# Substitutions in a minibinder against PrGVORF18

Target, PrGVORF18 from Betabaculovirus: MLSLSINVQNNIIPILYVNDKIYFGLTEIQEYFNLTYNNCYIDSFKCGDIVNETTKFDNNKLFITETGLVLLLERKNIHYNCYWFIISIAKNVINSFNNNENNTCDDDAVISILKTIDDNVKIIKDYVTVMPV

Starting minibinder: SSRTLRIFLRLQQRRIREALRRAGDDADSPVVVNITIDADVLAALQADADDLGGAEEGLEIEVERLRRRR

Predicted structure:
Amino acid sequence: MLSLSINVQNNIIPILYVNDKIYFGLTEIQEYFNLTYNNCYIDSFKCGDIVNETTKFDNNKLFITETGLVLLLERKNIHYNCYWFIISIAKNVINSFNNNENNTCDDDAVISILKTIDDNVKIIKDYVTVMPV
Amino acid sequence: SSRTLRIFLRLQQRRIREALRRAGDDADSPVVVNITIDADVLAALQADADDLGGAEEGLEIEVERLRRRR
């Protein structure tokens, strides 16, 4: 398991990498983007359901996947250019964690970012097309 | 490509490797990495994001592929 924190202007966003999946702290994402709502449509996961080990987080703390993050923010009209760096930094750190010998980090980071952008835009397109009003 | 992100990550690379190495000395502890982005870096990252338009042409195809993975 990898635990990552991104501190953006005194807003600390926790990120967990578990079983080849990336999870973002839901409350911190909502606070950073000033989202004050209770939304039952958000696919969220309890920390205790994500990890089998002791963490600094309460077992009931909610996390969202990368896909859930994109859907949440785009549904709130927050454009990808406002949050792409969070995903990109997380993926770069994860690549470093998985490949300690890789010295071409910036090239791999660019490829990973482009792939992430491609994946996330396609999810947004499908969500907007089929989601009831 | 984002030049700001590339430069920032290159500057952070040594710190990330050192954090991963130290955490590897304790097999019972999770690996912890902390990244700090100040206002100047954030503004530069957001300015560079406007230049990501070239990647949008392929993005619509890949969103469907990612949805299927869920």
């Amino acid at each position: 398991m990898l635990s990552l924190s991104i501190n953006v202007q005194n807003n600390i966003i926790p990120i967990l990498y578990v079983n080849d999946k990336i999870y973002f702290g839901l409350t911190e994402i909502q606070e950073y983007f000033n989202l004050t709502y209770n939304n039952c449509y958000i696919d969220s996961f309890k920390c205790g359901d994500i990890v089998n080990e002791t963490t600094k987080f309460d077992n009931n703390k909610l996390f969202i996947t990368e896909t859930g993050l994109v859907l949440l923010l785009e549904r709130k009209n927050i454009h990808y250019n406002c949050y792409w760096f969070i995903i990109s930094i997380a993926k770069n750190v994860i690549n470093s964690f998985n490949n300690n010998e890789n010295n071409t980090c910036d090239d791999d980071a660019v490829i990973s970012i482009l792939k992430t952008i491609d994946d996330n835009v396609k999810i947004i397109k499908d969500y907007v097309t089929v989601m009831p009003v | 490509s984002s030049r700001t992100l590339r430069i920032f990550l290159r500057l952070q690379q040594r710190r990330i490797r050192e954090a991963l190495r130290r955490a590897g000395d304790d097999a019972d502890s999770p690996v912890v990495v902390n990244i700090t982005i100040d206002a100047d870096v954030l503004a530069a990252l957001q300015a560079d994001a406007d230049d990501l338009g070239g990647a949008e042409e392929g993005l619509e195809i890949e969103v469907e592929r990612l949805r299927r993975r869920r």

All structures and effects on binding described here are computed, not measured.

## The binder's strands and their surroundings

With V63L+R67Y, predicted binding stays about where it was. The substitutions enlarge an aliphatic side chain in the binder's second strand and exchange a loop arginine for an uncharged aromatic. Neither design docks reliably, and the starting sequence remains the template, the best design so far and the basis of the next step.

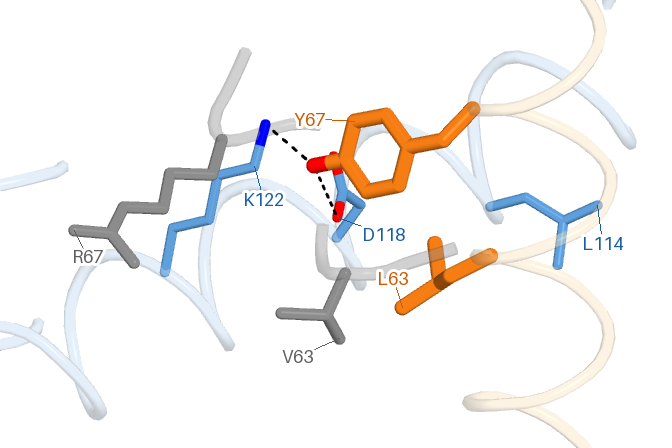
V63L+R67Y near target Leu114, Asp118 and Lys122, with the old binder overlaid on the new pose, old side chains gray, new ones orange and target residues blue. In every panel, a dashed line is a polar contact in that particular model; the text follows the consensus of the predictions, so the two can differ.

Introducing V32S+G58Y gives no appreciable shift in modelled binding. The binder's first strand loses a β-branched valine, and a flexible loop glycine becomes a bulky tyrosine. Placement on the target remains uncertain, and neither substitution is kept.

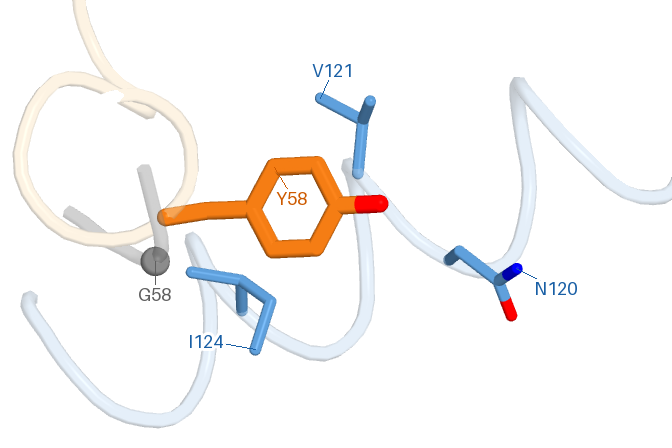
G58Y near target Asn120, Val121 and Ile124, with the old binder overlaid on the new pose.

Versus the template, I35V+L42F+L45V is predicted to be the weaker binder. It trims binder position 35 in the first strand and position 45 in the second helix, while adding an aromatic ring to that helix. No dependable contacts explain the decline, and the template stands.

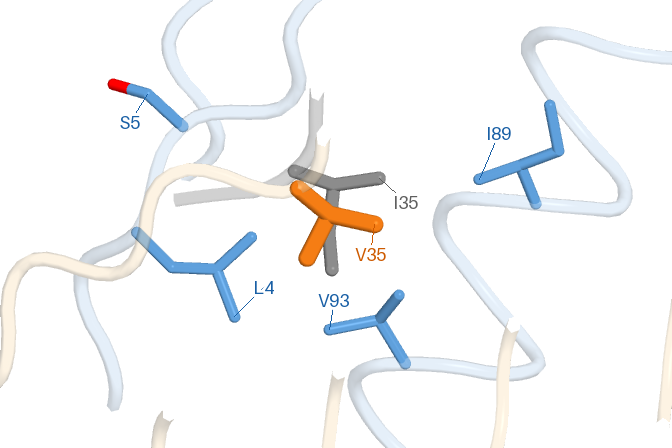
I35V beside target Leu4, Ser5, Ile89 and Val93.

The I37W+L45Q+E64A variant is set against the template, and its computed binding is found to be inferior. The binder's first strand gains a large indole, its second helix gains a polar amide, and its second strand loses a charge. With the pose unresolved, the cause cannot be located, and the variant is dropped.

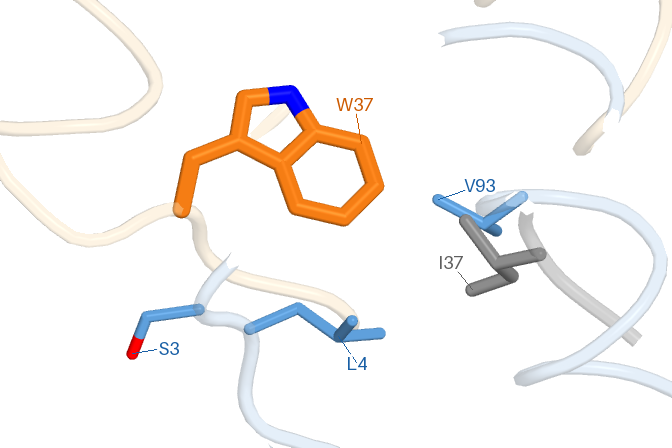
I37W near target Ser3, Leu4 and Val93, with the old binder superimposed on the new pose.

For L42F+R65D, predicted binding persists essentially unchanged. An aromatic in the binder's second helix and a charge reversal in its second strand still yield no well-defined complex, so the template is retained.

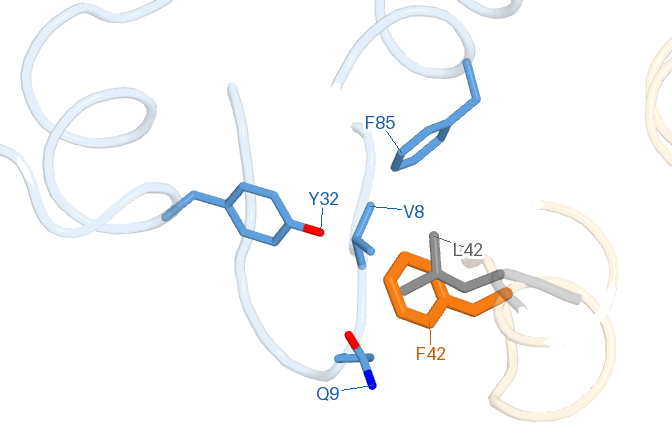
L42F beside target Val8, Gln9, Tyr32 and Phe85.

The I35V+L66K step leaves the modelled complex about as stable as before. It removes a methyl group from the binder's first strand and puts a positive charge in place of a loop leucine. The binding mode stays undetermined, and neither substitution is carried forward.

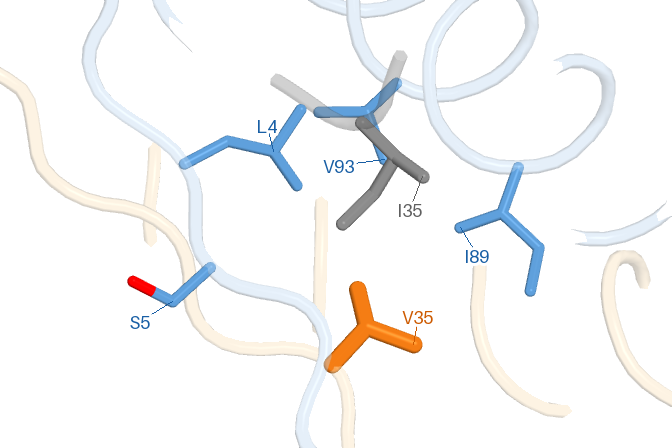
I35V near target Leu4, Ser5, Ile89 and Val93, with the old binder overlaid on the new pose.

When it comes to L59F+E60L+R65M, predicted binding stays roughly where it was. The binder's second strand gains an aromatic ring and trades two charged side chains for nonpolar ones. The added hydrophobicity does not settle the pose, and the substitutions are not kept.

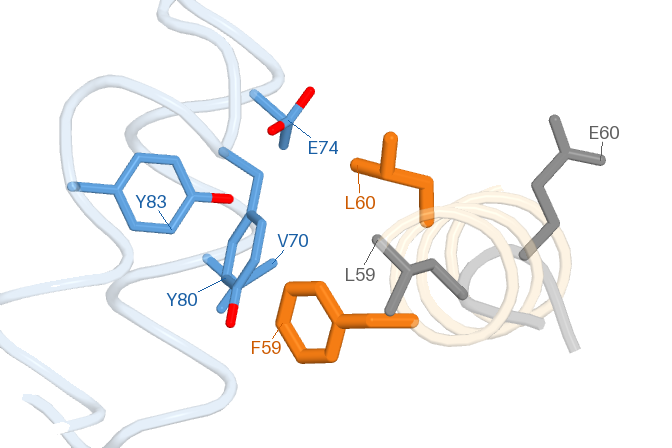
L59F+E60L near target Val70, Glu74, Tyr80 and Tyr83, with the old binder superimposed on the new pose.

Introducing S2E+I35K brings a decline in predicted binding. Glutamate enters at the start of the binder's first helix, and lysine replaces a hydrophobic residue in its first strand. Losing a strand-favoring side chain may be costly, but no trustworthy pose supports that inference, and the template stands.

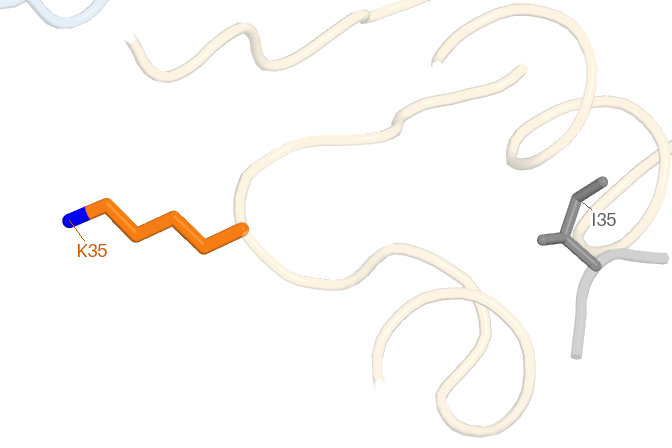
I35K, with the old binder overlaid on the new pose and no target residue close enough to be drawn.

## The second helix and the first strand

Versus the template, N34R+L45V+Q46M is predicted to be a far stronger binder, and it becomes the new template. The binder now adopts a defined pose. In its second helix, Met46 rests against target Cys82 and Phe85, nonpolar partners that plausibly suit a flexible thioether better than the former glutamine amide. Binder Arg34, in the first strand, only grazes target Ser5, and binder Val45 has no persistent contact. Met46 is thus the likeliest contributor, although no variant isolates it.

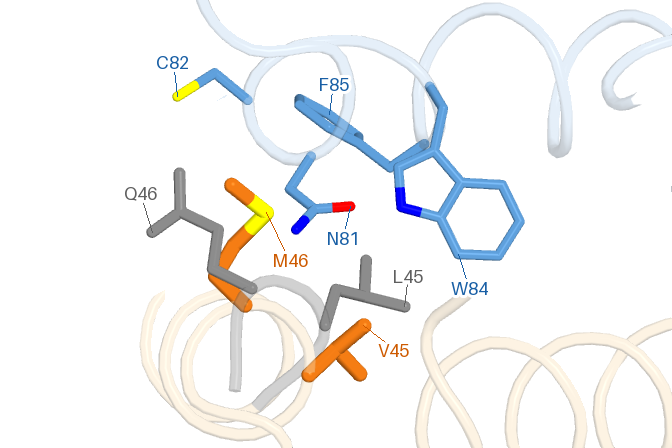
L45V+Q46M beside target Asn81, Cys82, Trp84 and Phe85.

Set against the template, Q13R+I35V+L42H is found to have inferior computed binding. In the binder's first helix, Gln13 lies against target Asp106, whereas Arg13 only brushes target Asn92 and Ser96. Binder Val35 keeps the backbone hydrogen bonds to target Ser5 and Asn7, but its packing moves from target Val93 to Ile89. Binder His42 retains leucine's contacts with target Val8 and Phe85, reaches target Gln9 and hydrogen-bonds to target Tyr32. However, binder Val31 loses its backbone bond to target Met1, and binder Ala39 leaves target Gln9. These mixed changes single out no cause, and the variant is dropped.

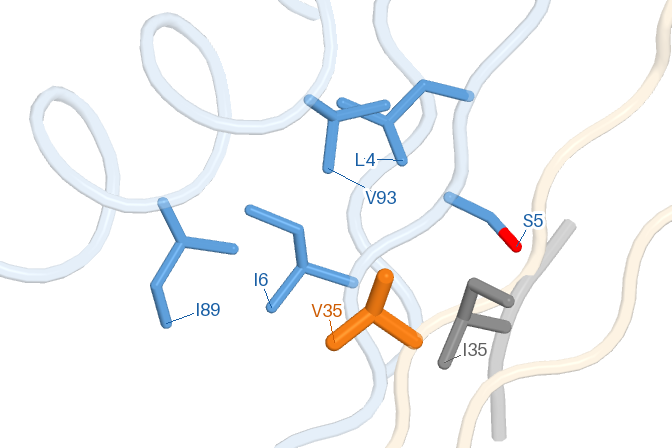
I35V beside target Leu4, Ser5, Ile6, Ile89 and Val93.

For D40A+L42H, predicted binding improves, and the variant is carried forward as the template. Where binder Leu42 touches target Val8 and Phe85, His42 touches target Val8 and Gln9 and hydrogen-bonds to target Tyr32. Binder Phe8 and Val45 now reach target Phe85. An imidazole can both pack and hydrogen-bond, which may suit this partly polar site, although the same bond does not rescue the preceding variant. Binder position 40 has no lasting contact in either form, but alanine could stabilize the second helix.

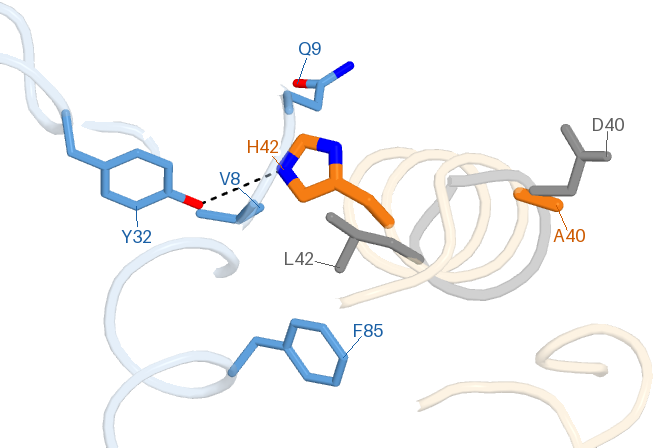
D40A+L42H with target Val8, Gln9, Tyr32 and Phe85.

## The first helix and the adjoining loop

The F8M+Q12K+Q13M step greatly destabilizes the modelled complex. In the binder's first helix, position 8 gives up its packing against target Phe85, and position 12 its faint contact with target Asn92, while position 13 trades target Asp106 for Val93 and Ser96. The pose shifts, separating binder Leu5 from target Leu114 and binder Leu9 from target Ser88 and Asn92. This end of the helix appears to be unseated, and the template stands.

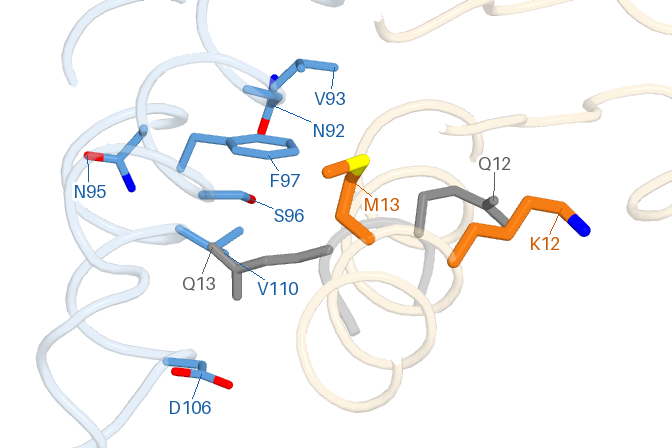
Q12K+Q13M near target Asn92, Val93, Ser96 and Asp106.

With L9M+R14K+S29R, predicted binding gets far worse, and the variant is discarded. Binder Leu9 nestles against target Ser88, Val110 and Leu114, with a backbone hydrogen bond to target Asn92, whereas Met9 touches only target Ile89 and Asn92. Binder Leu5 and Phe8 also lose packing. Because binder positions 14, in the first helix, and 29, in a loop, make no stable contact before or after, the loss of leucine's branched shape is the most plausible cause.

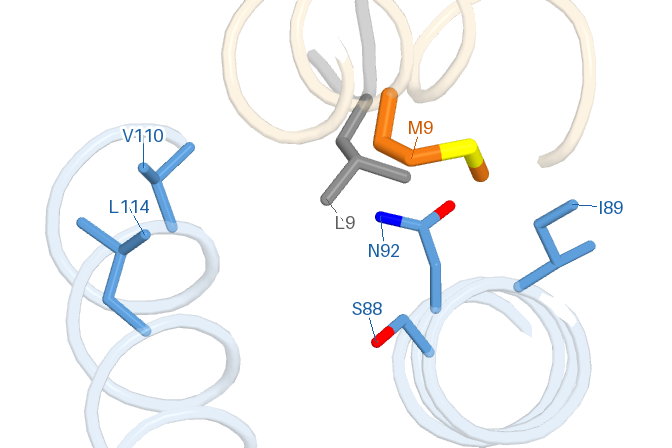
L9M among target Ser88, Ile89, Asn92, Val110 and Leu114.

Introducing I16A+I35V+D48G gives a decline in expected binding. Binder Ile16, in the first helix, covers target Val93 and Ser96, while Ala16 scarcely reaches the serine. Binder Val35 keeps its backbone pairing, but binder Val31 loses its bond to target Ser3. Glycine at position 48, which has no lasting target partner, may loosen a binder loop. New contacts from binder Leu5, Phe8 and Leu9 apparently do not compensate, and the template is retained.

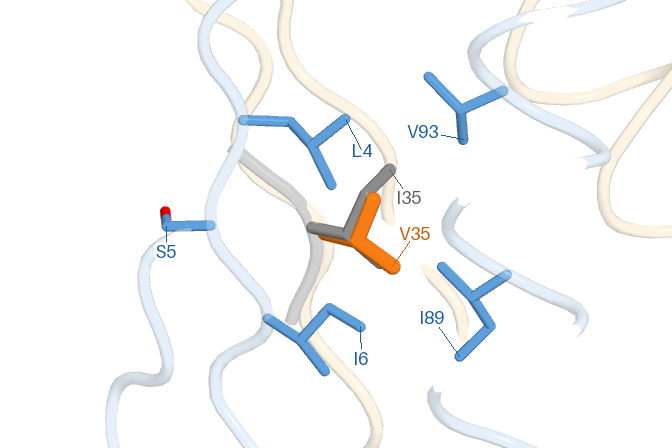
I35V with target Leu4, Ser5, Ile6, Ile89 and Val93.

Versus the template, L5Q+Q13R+D25V is predicted to be the stronger binder, and it takes over as the template. Whereas binder Gln13 simply touches target Asp106, Arg13 forms a salt bridge with it and hydrogen-bonds to target Asn92, Asn95 and Ser96. In the binder's loop, the unengaged Asp25 becomes a valine that meets target Phe97 and makes a backbone hydrogen bond to target Asn100. Binder Gln5 keeps leucine's contacts with target Trp84 and Leu114 but not Phe85. Arginine's charge seems well matched to the polar patch around target Asp106, yet it forms no such network in Q13R+I35V+L42H, so any benefit probably depends on context.

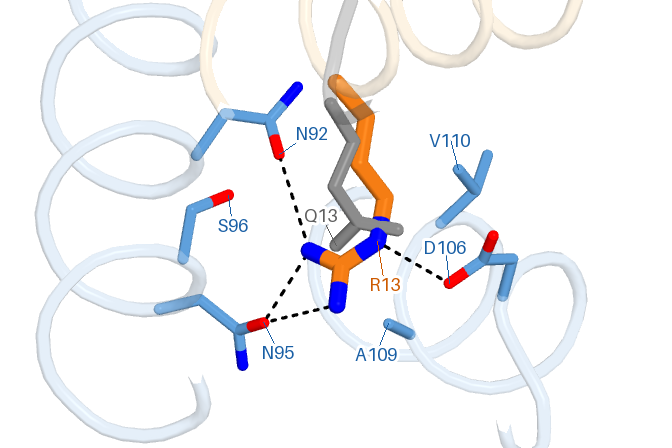
Q13R among target Asn92, Asn95, Ser96, Asp106 and Ala109.

The I16L+L20F+I35V variant is set against the template, and its computed binding is found to be about equal, so it is not adopted. In the binder's first helix, Leu16 keeps target Asn92 and Val93 and adds Ser96, while binder Phe20 meets target Ser96 and Phe97 just as leucine does. Binder Val35 retains its backbone pairing but loses target Leu4. Elsewhere, binder Val31 gains target Leu2, binder Arg13 loses its bond to target Ser96, and binder Val25 disengages. Gains and losses may roughly cancel.

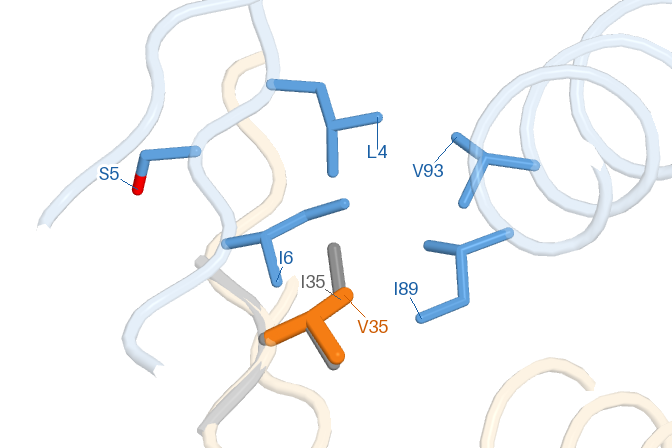
I35V near target Leu4, Ser5, Ile6, Ile89 and Val93.

## The whole interface

The best design carries L5Q+Q13R+D25V+N34R+D40A+L42H+L45V+Q46M. Its interface is modelled with confidence, and it is predicted to bind far better than the starting sequence.

Final minibinder: SSRTQRIFLRLQRRRIREALRRAGVDADSPVVVRITIDAAVHAAVMADADDLGGAEEGLEIEVERLRRRR

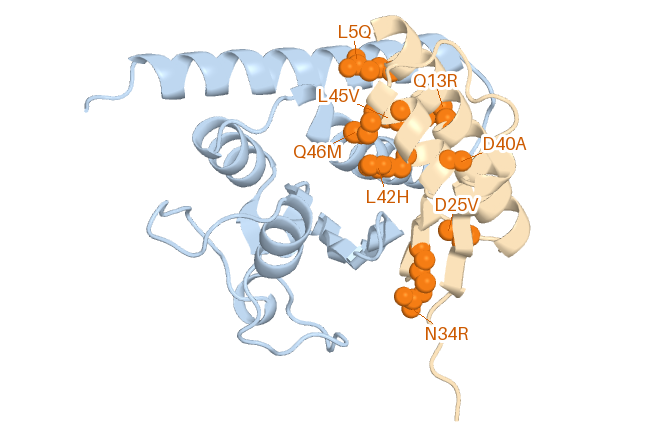
The final complex, with the target pale blue, the binder pale orange and side chains that differ from the start as orange spheres.

The predictions favor a binder whose first strand pairs, through the backbone of Val31, Val33, Ile35 and Ile37, with target Ser3, Ser5 and Asn7. Hydrophobic side chains on that strand cover target Leu4, Val8, Ile89 and Val93. Isoleucine is the safer choice at binder position 35, since no variant with valine or lysine there is predicted to improve.

Along the binder's first helix, the predictions favor an aromatic at position 8 beside target Trp84, leucine at 9 against target Val110 and Leu114, and sizeable hydrophobic residues at 16 and 20. Polar side chains complete this face, with binder Gln12 bonding to target Ser88 and Asn92, and binder Arg10 and Arg13 pairing with target Asp107 and Asp106, respectively. In the binder's second helix, the favored residues are histidine at 42, for target Tyr32, and methionine at 46, for target Cys82 and Phe85.

Because the substitutions come in groups, these preferences are inferences. The predictions argue against shrinking binder Ile16 to alanine and, most strongly, against disturbing the packing around binder Phe8 and Leu9.